The target is a polymerase nucleotidyl transferase domain-containing protein, or possibly one domain of it: METTDRIYSARAAYAALLESSLKRVVTVLSGLEGIKRISLVGSYARGRADLFTDLDILVVMDTDLSFIDRLRMLYPLLALPVDLDLLCYTPGELERMQDRPFIKHLRREEVVLYETSTS

The starting binder is a nanobody: QVQLVESGGGLVRPGGSLRLSCAASGSISSFFYMGWYRQAPGKQRELVARINIFGGTNYADSVKGRFTISRDNAKNAVYLQMNSLKPEDTAVYYCNAQEGLFLPVNYWGQGTQVTVSS

In silico complex, binder last:
Amino acid sequence: METTDRIYSARAAYAALLESSLKRVVTVLSGLEGIKRISLVGSYARGRADLFTDLDILVVMDTDLSFIDRLRMLYPLLALPVDLDLLCYTPGELERMQDRPFIKHLRREEVVLYETSTS
Amino acid sequence: QVQLVESGGGLVRPGGSLRLSCAASGSISSFFYMGWYRQAPGKQRELVARINIFGGTNYADSVKGRFTISRDNAKNAVYLQMNSLKPEDTAVYYCNAQEGLFLPVNYWGQGTQVTVSS
Repeated sequence: METTDRIYSARAAYAALLESSLKRVVTVLSGLEGIKRISLVGSYARGRADLFTDLDILVVMDTDLSFIDRLRMLYPLLALPVDLDLLCYTPGELERMQDRPFIKHLRREEVVLYETSTS
Repeated sequence: QVQLVESGGGLVRPGGSLRLSCAASGSISSFFYMGWYRQAPGKQRELVARINIFGGTNYADSVKGRFTISRDNAKNAVYLQMNSLKPEDTAVYYCNAQEGLFLPVNYWGQGTQVTVSS
């Protein structure tokens, strides 16, 4: 029987890495021009650390960059010890896509971490 | 071990206001969430409002626009300003502190009664 202390310590250490990584994501990204919202999405939004393999982050920002170029700009800003999945939409894109099943699912699962009060 | 003590509950007429306070026995600056839950007789405890360490807030749909959560780390306190109160808001209100996000540990206050009645 594996010792309970070793299993708990490993899960606690990974959960701490996820939390510190999340704090870094919000700190770095909230400083960018145009940021409107930063959210945790997916199963991590429900706080189940033992199911996490990566952080799933929704970023809403004003930008003229293409979808791919946003990710090329954002990922290098974040040197994290955990895997990170970013989605970055503009407010206008989310409005236009509001009826798509994927977007409805994201919004239902969304835990807002950071949001400006105005656009 | 953090202890949470609620205050500010009471009897109020519909349309009135109350401000709930939650005093913590220690620093609240490191808790990922501080929040308010409520439980009416015969119902499950439900989230009312919570605030994360970044200042982001979440509200139940039933209270959006009427209730405002805030925190004061210097005073180790969390507040719930409740405006435009309705009879449906009648419940025991509990302060909650959540240490951590991914392996959370929750602390609860004893609760304070809010009664909205004409």

Residues are numbered sequentially along each chain, with no antibody numbering scheme. The site combines a target helix, bearing Ala15, Leu18, Glu19, Leu22, Lys23 and Val26, with a strand running from Val111 to Glu115. The target's Leu40, Tyr44, Ala49 and Leu55 lie alongside. Much of this surface is hydrophobic, with Glu19 and Lys23 adding charge.

The nanobody meets it with all three binding loops: Phe32 in CDR1, residues 52 to 54 in CDR2, and residues 101 to 103 in CDR3. Each design is compared with the reference, the best design so far, which is initially the starting nanobody. All structures and binding effects here are computed, not measured, and may be mistaken.

What does F102M do in CDR3? Predicted affinity decreases sharply. In the reference, the binder's Phe102 lies among the target's Ala15, Leu18, Glu19, Leu22, Leu40, Tyr44 and Leu55, and with methionine the model cannot place the nanobody reliably. Methionine is hydrophobic too, but thin and flexible, so it probably fills this pocket less well than a flat, rigid ring.

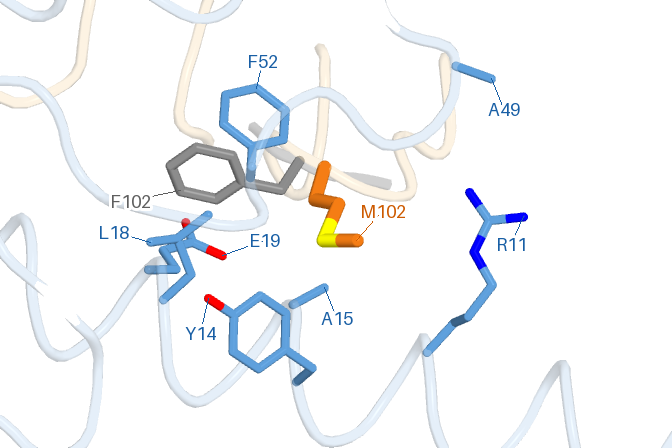
F102M, with the old side chain in gray, the new one in orange, and target residues including Ala15, Leu18 and Glu19 in blue. Throughout, dashed lines are the polar contacts of just the one model drawn; the text counts only contacts that most of the models share.

How does the CDR1 mutation F32L fare? It ranks far lower. The binder's Phe32 touches both Leu22 on the target helix and Leu113 on the strand, while the leucine version has no dependable docked position. Leucine keeps the greasy character but may be too short to span the two.

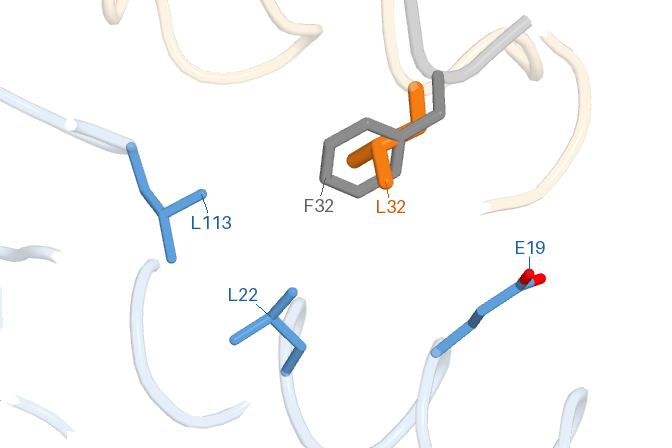
F32L beside the target's Glu19, Leu22 and Leu113.

What about N58W+F102V? The pair is predicted to be very harmful. The binder's Asn58, in CDR2, has no lasting contact with the target, whereas Phe102 occupies the hydrophobic pocket. The new complex is too uncertain to read contacts from. A small valine leaving the pocket underfilled is a plausible cause, though the tryptophan's effect cannot be separated out.

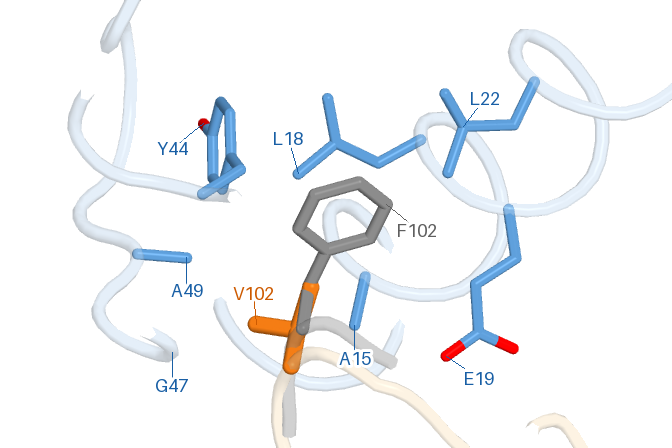
F102V with the target's Ala15, Leu18, Glu19, Leu22 and Tyr44.

What happens with Y33M in CDR1? Predicted affinity decreases. The binder's Tyr33 only grazes the target's Val111, and Met33 makes no consistent contact. So small a change at the interface hardly explains the result. The tyrosine may help to support the nanobody's own loops.

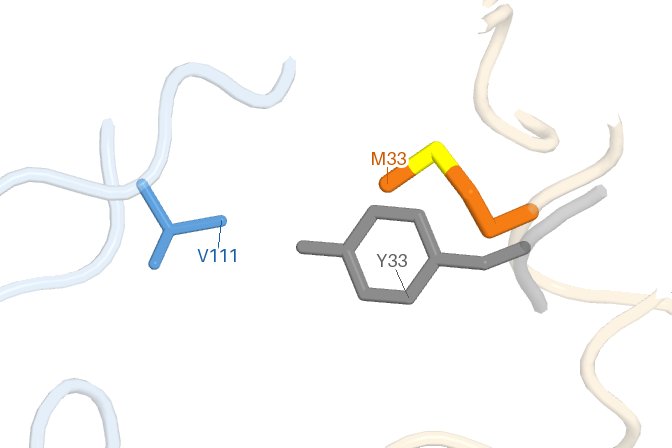
Y33M near the target's Val111.

How does F54W compare? This design ranks higher and becomes the reference. In CDR2, Trp54 meets the same target residues as Phe54 did: Lys23, Val26 and Leu113. With the partners unchanged, the gain presumably comes from the larger ring covering them more fully. Lysine suits such a neighbor because its charged tip sits on a long hydrocarbon stem.

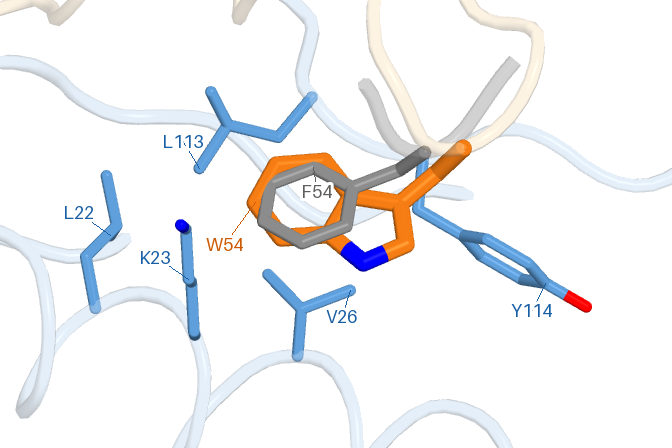
F54W with the target's Leu22, Lys23, Val26, Leu113 and Tyr114.

With Trp54 in place, what is the effect of F102W+L103G? The predicted effect is strongly negative. The binder's Trp102 retains the target's Leu18, Glu19 and Tyr44 but loses Ala15, Leu22, Leu40 and Leu55. Gly103, having no side chain, gives up the leucine's contacts with Arg11, Ala12 and Ala15.

In CDR2, Trp54 gains the target's Leu22 and Asn58 gains a hydrogen bond to the Val112 backbone, but these do not compensate. The tryptophan could fit poorly, or the glycine could loosen the loop, and this design alone cannot tell us which.

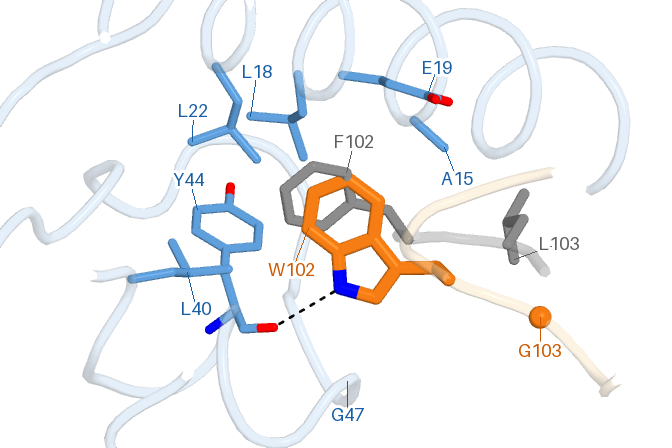
F102W+L103G with target residues including Ala15, Leu18, Glu19, Leu22 and Tyr44.

What does F102M do now that the reference carries Trp54? By the model, the nanobody is again much less likely to bind. The pocket contacts of Phe102 give way to an unreliable placement, so the larger CDR2 ring apparently cannot make up for this change in CDR3.

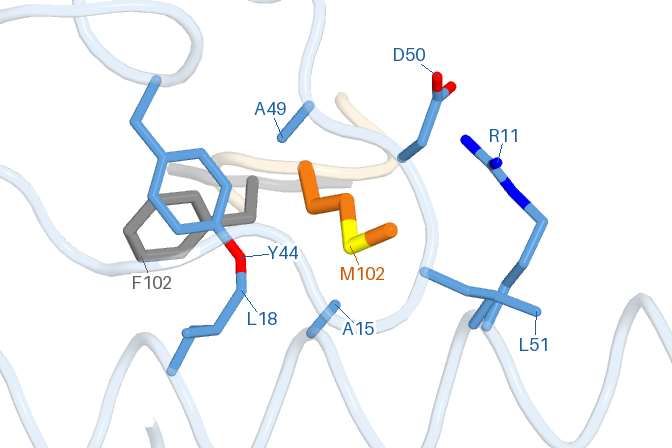
F102M with target residues including Arg11, Ala15, Leu18, Tyr44 and Ala49.

What comes of G56V+G100Y? Predicted affinity increases, and both mutations are carried forward. In CDR2, Gly56 only brushes the target's Leu113, while Val56 rests against Val112 and Tyr114. In CDR3, Gly100 scarcely reaches the target's Glu19, while Tyr100 lies against it.

Each new side chain covers surface that a glycine left open, which probably explains the gain, although neither can be credited alone. The design comes out ahead even though the binder's Asn52 loses its hydrogen bond to the Val112 backbone and Phe102 loses touch with Leu55.

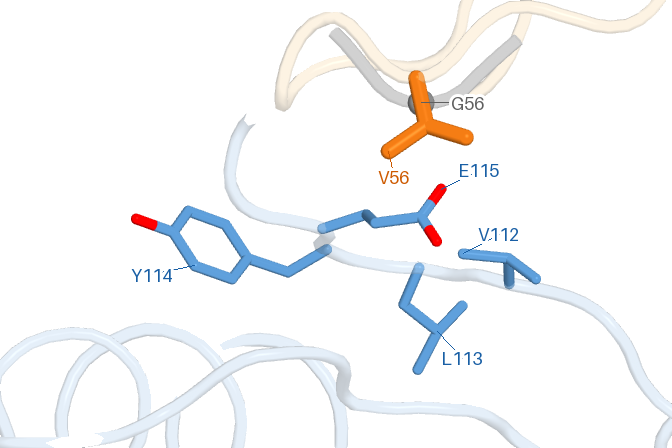
G56V along the target's Val112, Leu113, Tyr114 and Glu115.

Where does N52V+F102V land? It ranks far below the reference, with no trustworthy model of the complex. The binder's Asn52 hydrogen-bonds to the backbone of the target's Leu113, which a valine side chain cannot do. Phe102 fills the pocket and here also makes a backbone hydrogen bond to Glu19. Losing the polar link, the ring or both could be responsible.

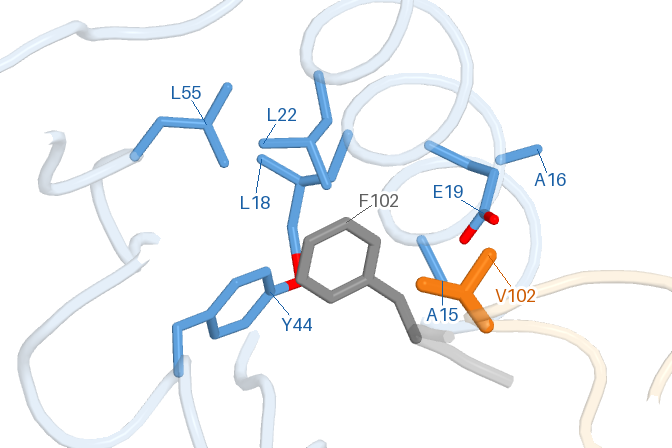
F102V, laid onto the reference pose, with target residues including Ala15, Leu18, Glu19, Leu22 and Tyr44.

And L101F+L103I, on either side of Phe102? The pair is predicted to be helpful and joins the reference. The binder's Phe101 keeps the backbone hydrogen bond that Leu101 makes to the target's Glu19, and adds contacts with Leu40 and Val111. Ile103 stays on Ala15 but lets go of Ala12. The new hydrophobic contacts make the ring the likelier source of the gain, though neither mutation is tested alone.

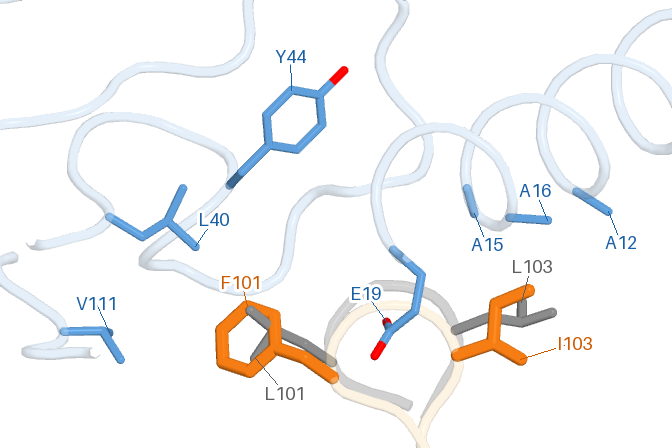
L101F+L103I with target residues including Ala12, Ala15, Glu19, Leu40 and Val111.

What follows from F32L+N52H? Predicted affinity decreases steeply, and the nanobody's position becomes uncertain. In the reference, its Phe32 touches the target's Leu22 and its Asn52 bonds to the Leu113 backbone. Histidine can form hydrogen bonds too, but with a different reach and geometry. Since F32L alone was already very harmful in the model, this says little about histidine itself.

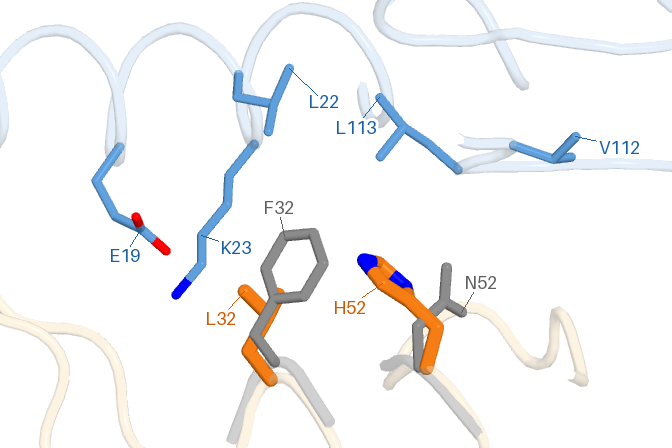
F32L+N52H, laid onto the reference pose, with target residues including Leu22, Val112 and Leu113.

How does Y100F+F102A turn out? The predicted effect is large and negative, and no reliable complex emerges. At binder position 100, next to the target's Glu19, the mutation removes only a hydroxyl. At 102 it removes the whole ring from a pocket that now includes the target's Ala49. Given the earlier results at 102, the alanine is the stronger suspect.

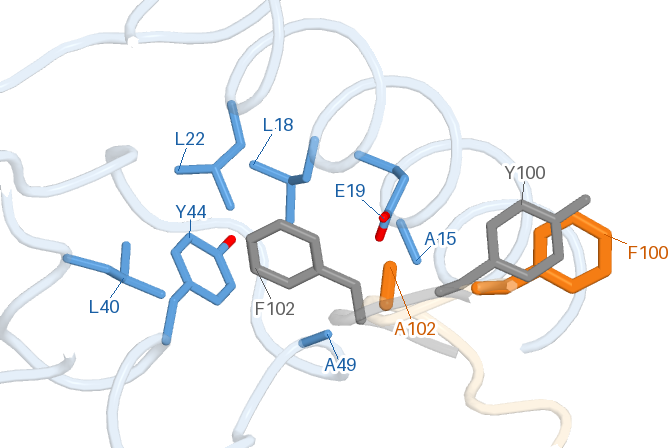
Y100F+F102A, laid onto the reference pose, with target residues including Leu18, Glu19, Leu22, Leu40 and Tyr44.

What about I53V+F101D? This design is far less likely to bind, by the model, which finds no convincing placement for it. Valine shortens the binder's Ile53, which leans on the target's Lys23. Aspartate replaces the ring against Leu40 and Val111 with a negative charge, close to the target's negative Glu19. That mismatch seems the more serious, but the two mutations are not separated.

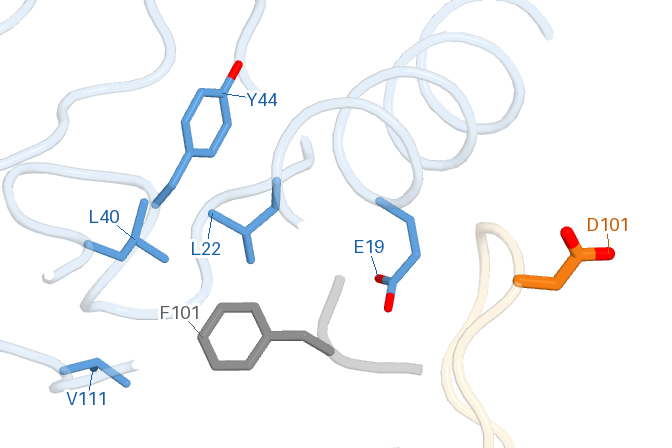
F101D, laid onto the reference pose, with the target's Glu19, Leu22, Leu40, Tyr44 and Val111.

What does Y100R change? Predicted affinity stays about the same, and the reference keeps Tyr100. The binder's Arg100 lies against the target's Glu19 as the tyrosine does, while Phe102 loses its contact with Leu40. Opposite charges might be expected to help, yet no salt bridge appears. This position seems to accept either large side chain, with no evident reward for charge.

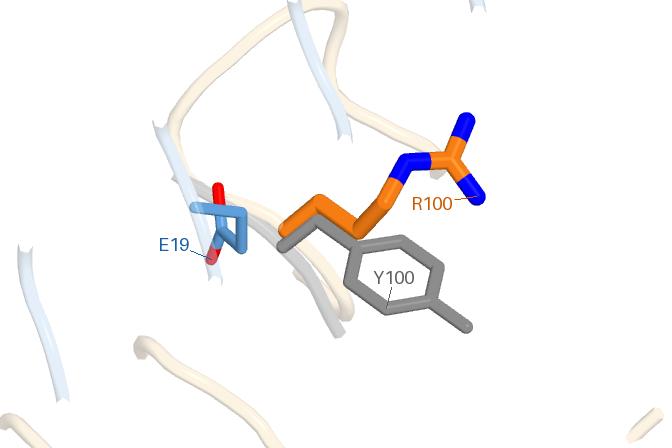
Y100R next to the target's Glu19.

How does F102L fare? It is predicted to be very harmful. The binder's Leu102 keeps the backbone hydrogen bond to Glu19, still touches Tyr44 and Ala49, and picks up Gly47, but it loses Ala15, Leu18, Leu22 and Leu40. A new backbone hydrogen bond from the binder's Ser30 to the target's Lys23 does not make up the difference. Leucine appears able to cover only one side of the pocket, suggesting that size and shape matter as well as hydrophobicity.

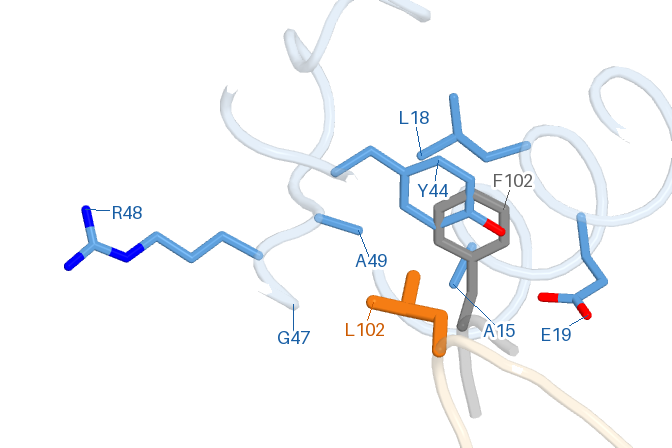
F102L with target residues including Ala15, Leu18, Glu19, Tyr44, Gly47 and Ala49.

What is the result of Y100K+F101N? The design ranks much lower, and its docking is too uncertain to interpret. Lysine replaces the binder's tyrosine beside the target's Glu19, and a small, polar asparagine replaces the ring against Leu40 and Val111. Because arginine was tolerated at 100, the loss of hydrophobic contact at 101 is the more probable cause, though lysine is not tested alone.

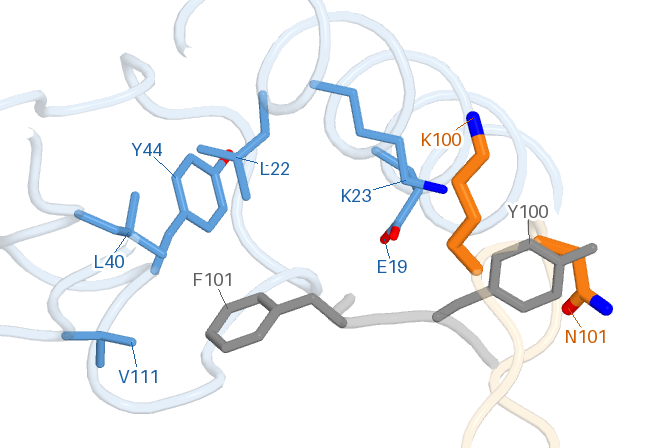
Y100K+F101N, laid onto the reference pose, with target residues including Glu19, Leu40 and Val111.

What does F102W do on its own? It is predicted to be harmless, ranking about level with the reference, which keeps Phe102. The binder's Trp102 loses the target's Ala15 but holds the other pocket contacts, adds Gly47 and Leu55, and hydrogen-bonds to the Tyr44 backbone. Beside it, Phe101 gains Leu22, and Ile103 gains contact and a backbone hydrogen bond with Glu19.

The extra contacts bring no clear benefit, but the pocket evidently has room for a larger aromatic ring. That points to the glycine as the trouble in F102W+L103G, although the surrounding residues have also changed since then.

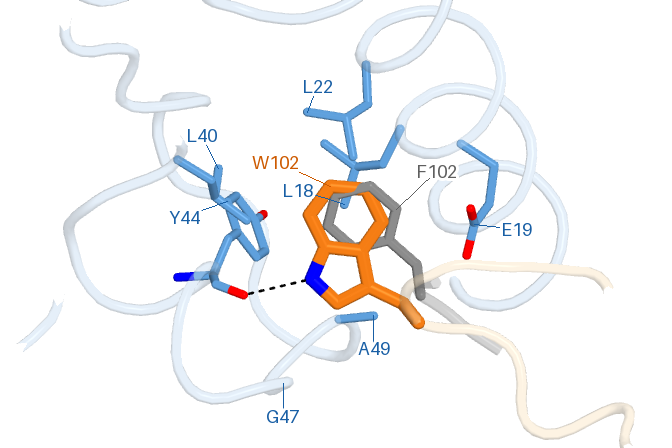
F102W with target residues including Leu18, Glu19, Leu22, Leu40, Tyr44 and Ala49.

What happens with Y33R? Predicted affinity decreases greatly. The binder's Arg33, like the tyrosine, only skims the target's Val111, and the changes show up elsewhere. Phe32 loses the target's Leu22, Ile53 loses Lys23, and Trp54 loses Tyr114. In CDR3, Phe101 gains Leu22 and Ile103 gains a backbone hydrogen bond to Glu19. Together with Y33M, this suggests that Tyr33 helps hold CDR1 and CDR2 in position despite making little contact itself.

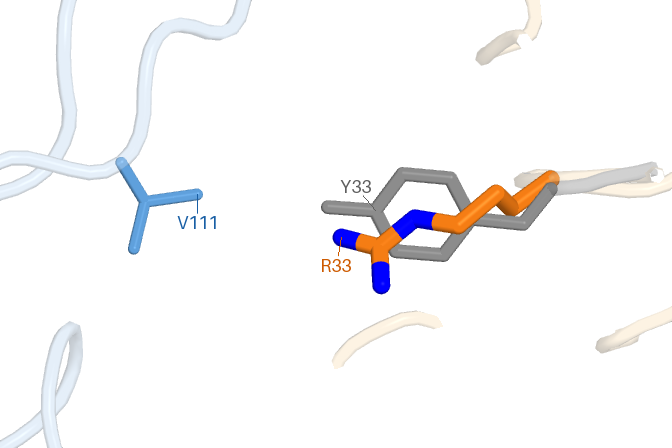
Y33R near the target's Val111.

The best design overall carries F54W+G56V+G100Y+L101F+L103I. It ranks far higher than the starting nanobody, and its interface is predicted with confidence.

Its sequence is: QVQLVESGGGLVRPGGSLRLSCAASGSISSFFYMGWYRQAPGKQRELVARINIWGVTNYADSVKGRFTISRDNAKNAVYLQMNSLKPEDTAVYYCNAQEYFFIPVNYWGQGTQVTVSS

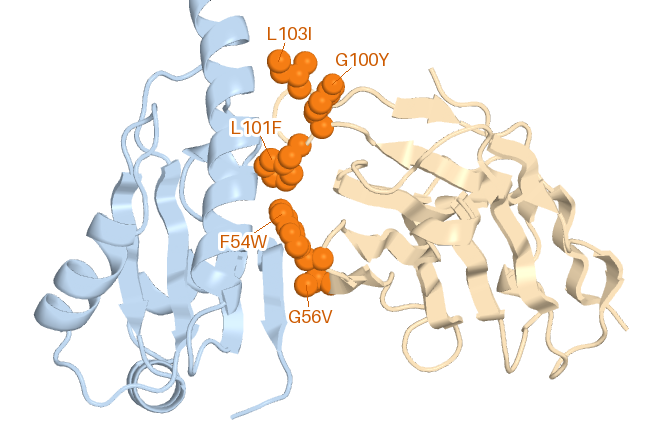
The whole final complex, with the target in pale blue, the binder in pale orange, and the side chains that differ from the start as orange spheres.

For this target, the predictions favor aromatic rings on the hydrophobic surface between helix and strand. Binder position 102 has the clearest requirement: phenylalanine, or tryptophan in the final loop, to fill the pocket around the target's Leu18, Leu22, Leu40 and Tyr44. Phe101 extends that coverage to Val111 while its backbone bonds to Glu19, and Ile103 covers Ala15. Position 100 takes tyrosine or arginine against Glu19 about equally well.

In the other loops, the model favors Phe32 against the target's Leu22, with Tyr33 kept beside it, and Trp54 across Lys23, Val26, Leu113 and Tyr114. The best design also has Val56 along the strand, Ile53 on Lys23, and Asn52 bonded to the Leu113 backbone, though none of these is tested alone.

The predictions argue against non-aromatic side chains at 102, leucine at 32, and methionine or arginine at 33. On the weaker evidence of paired mutations, they also discourage small polar or acidic residues at 101 and glycine at 103.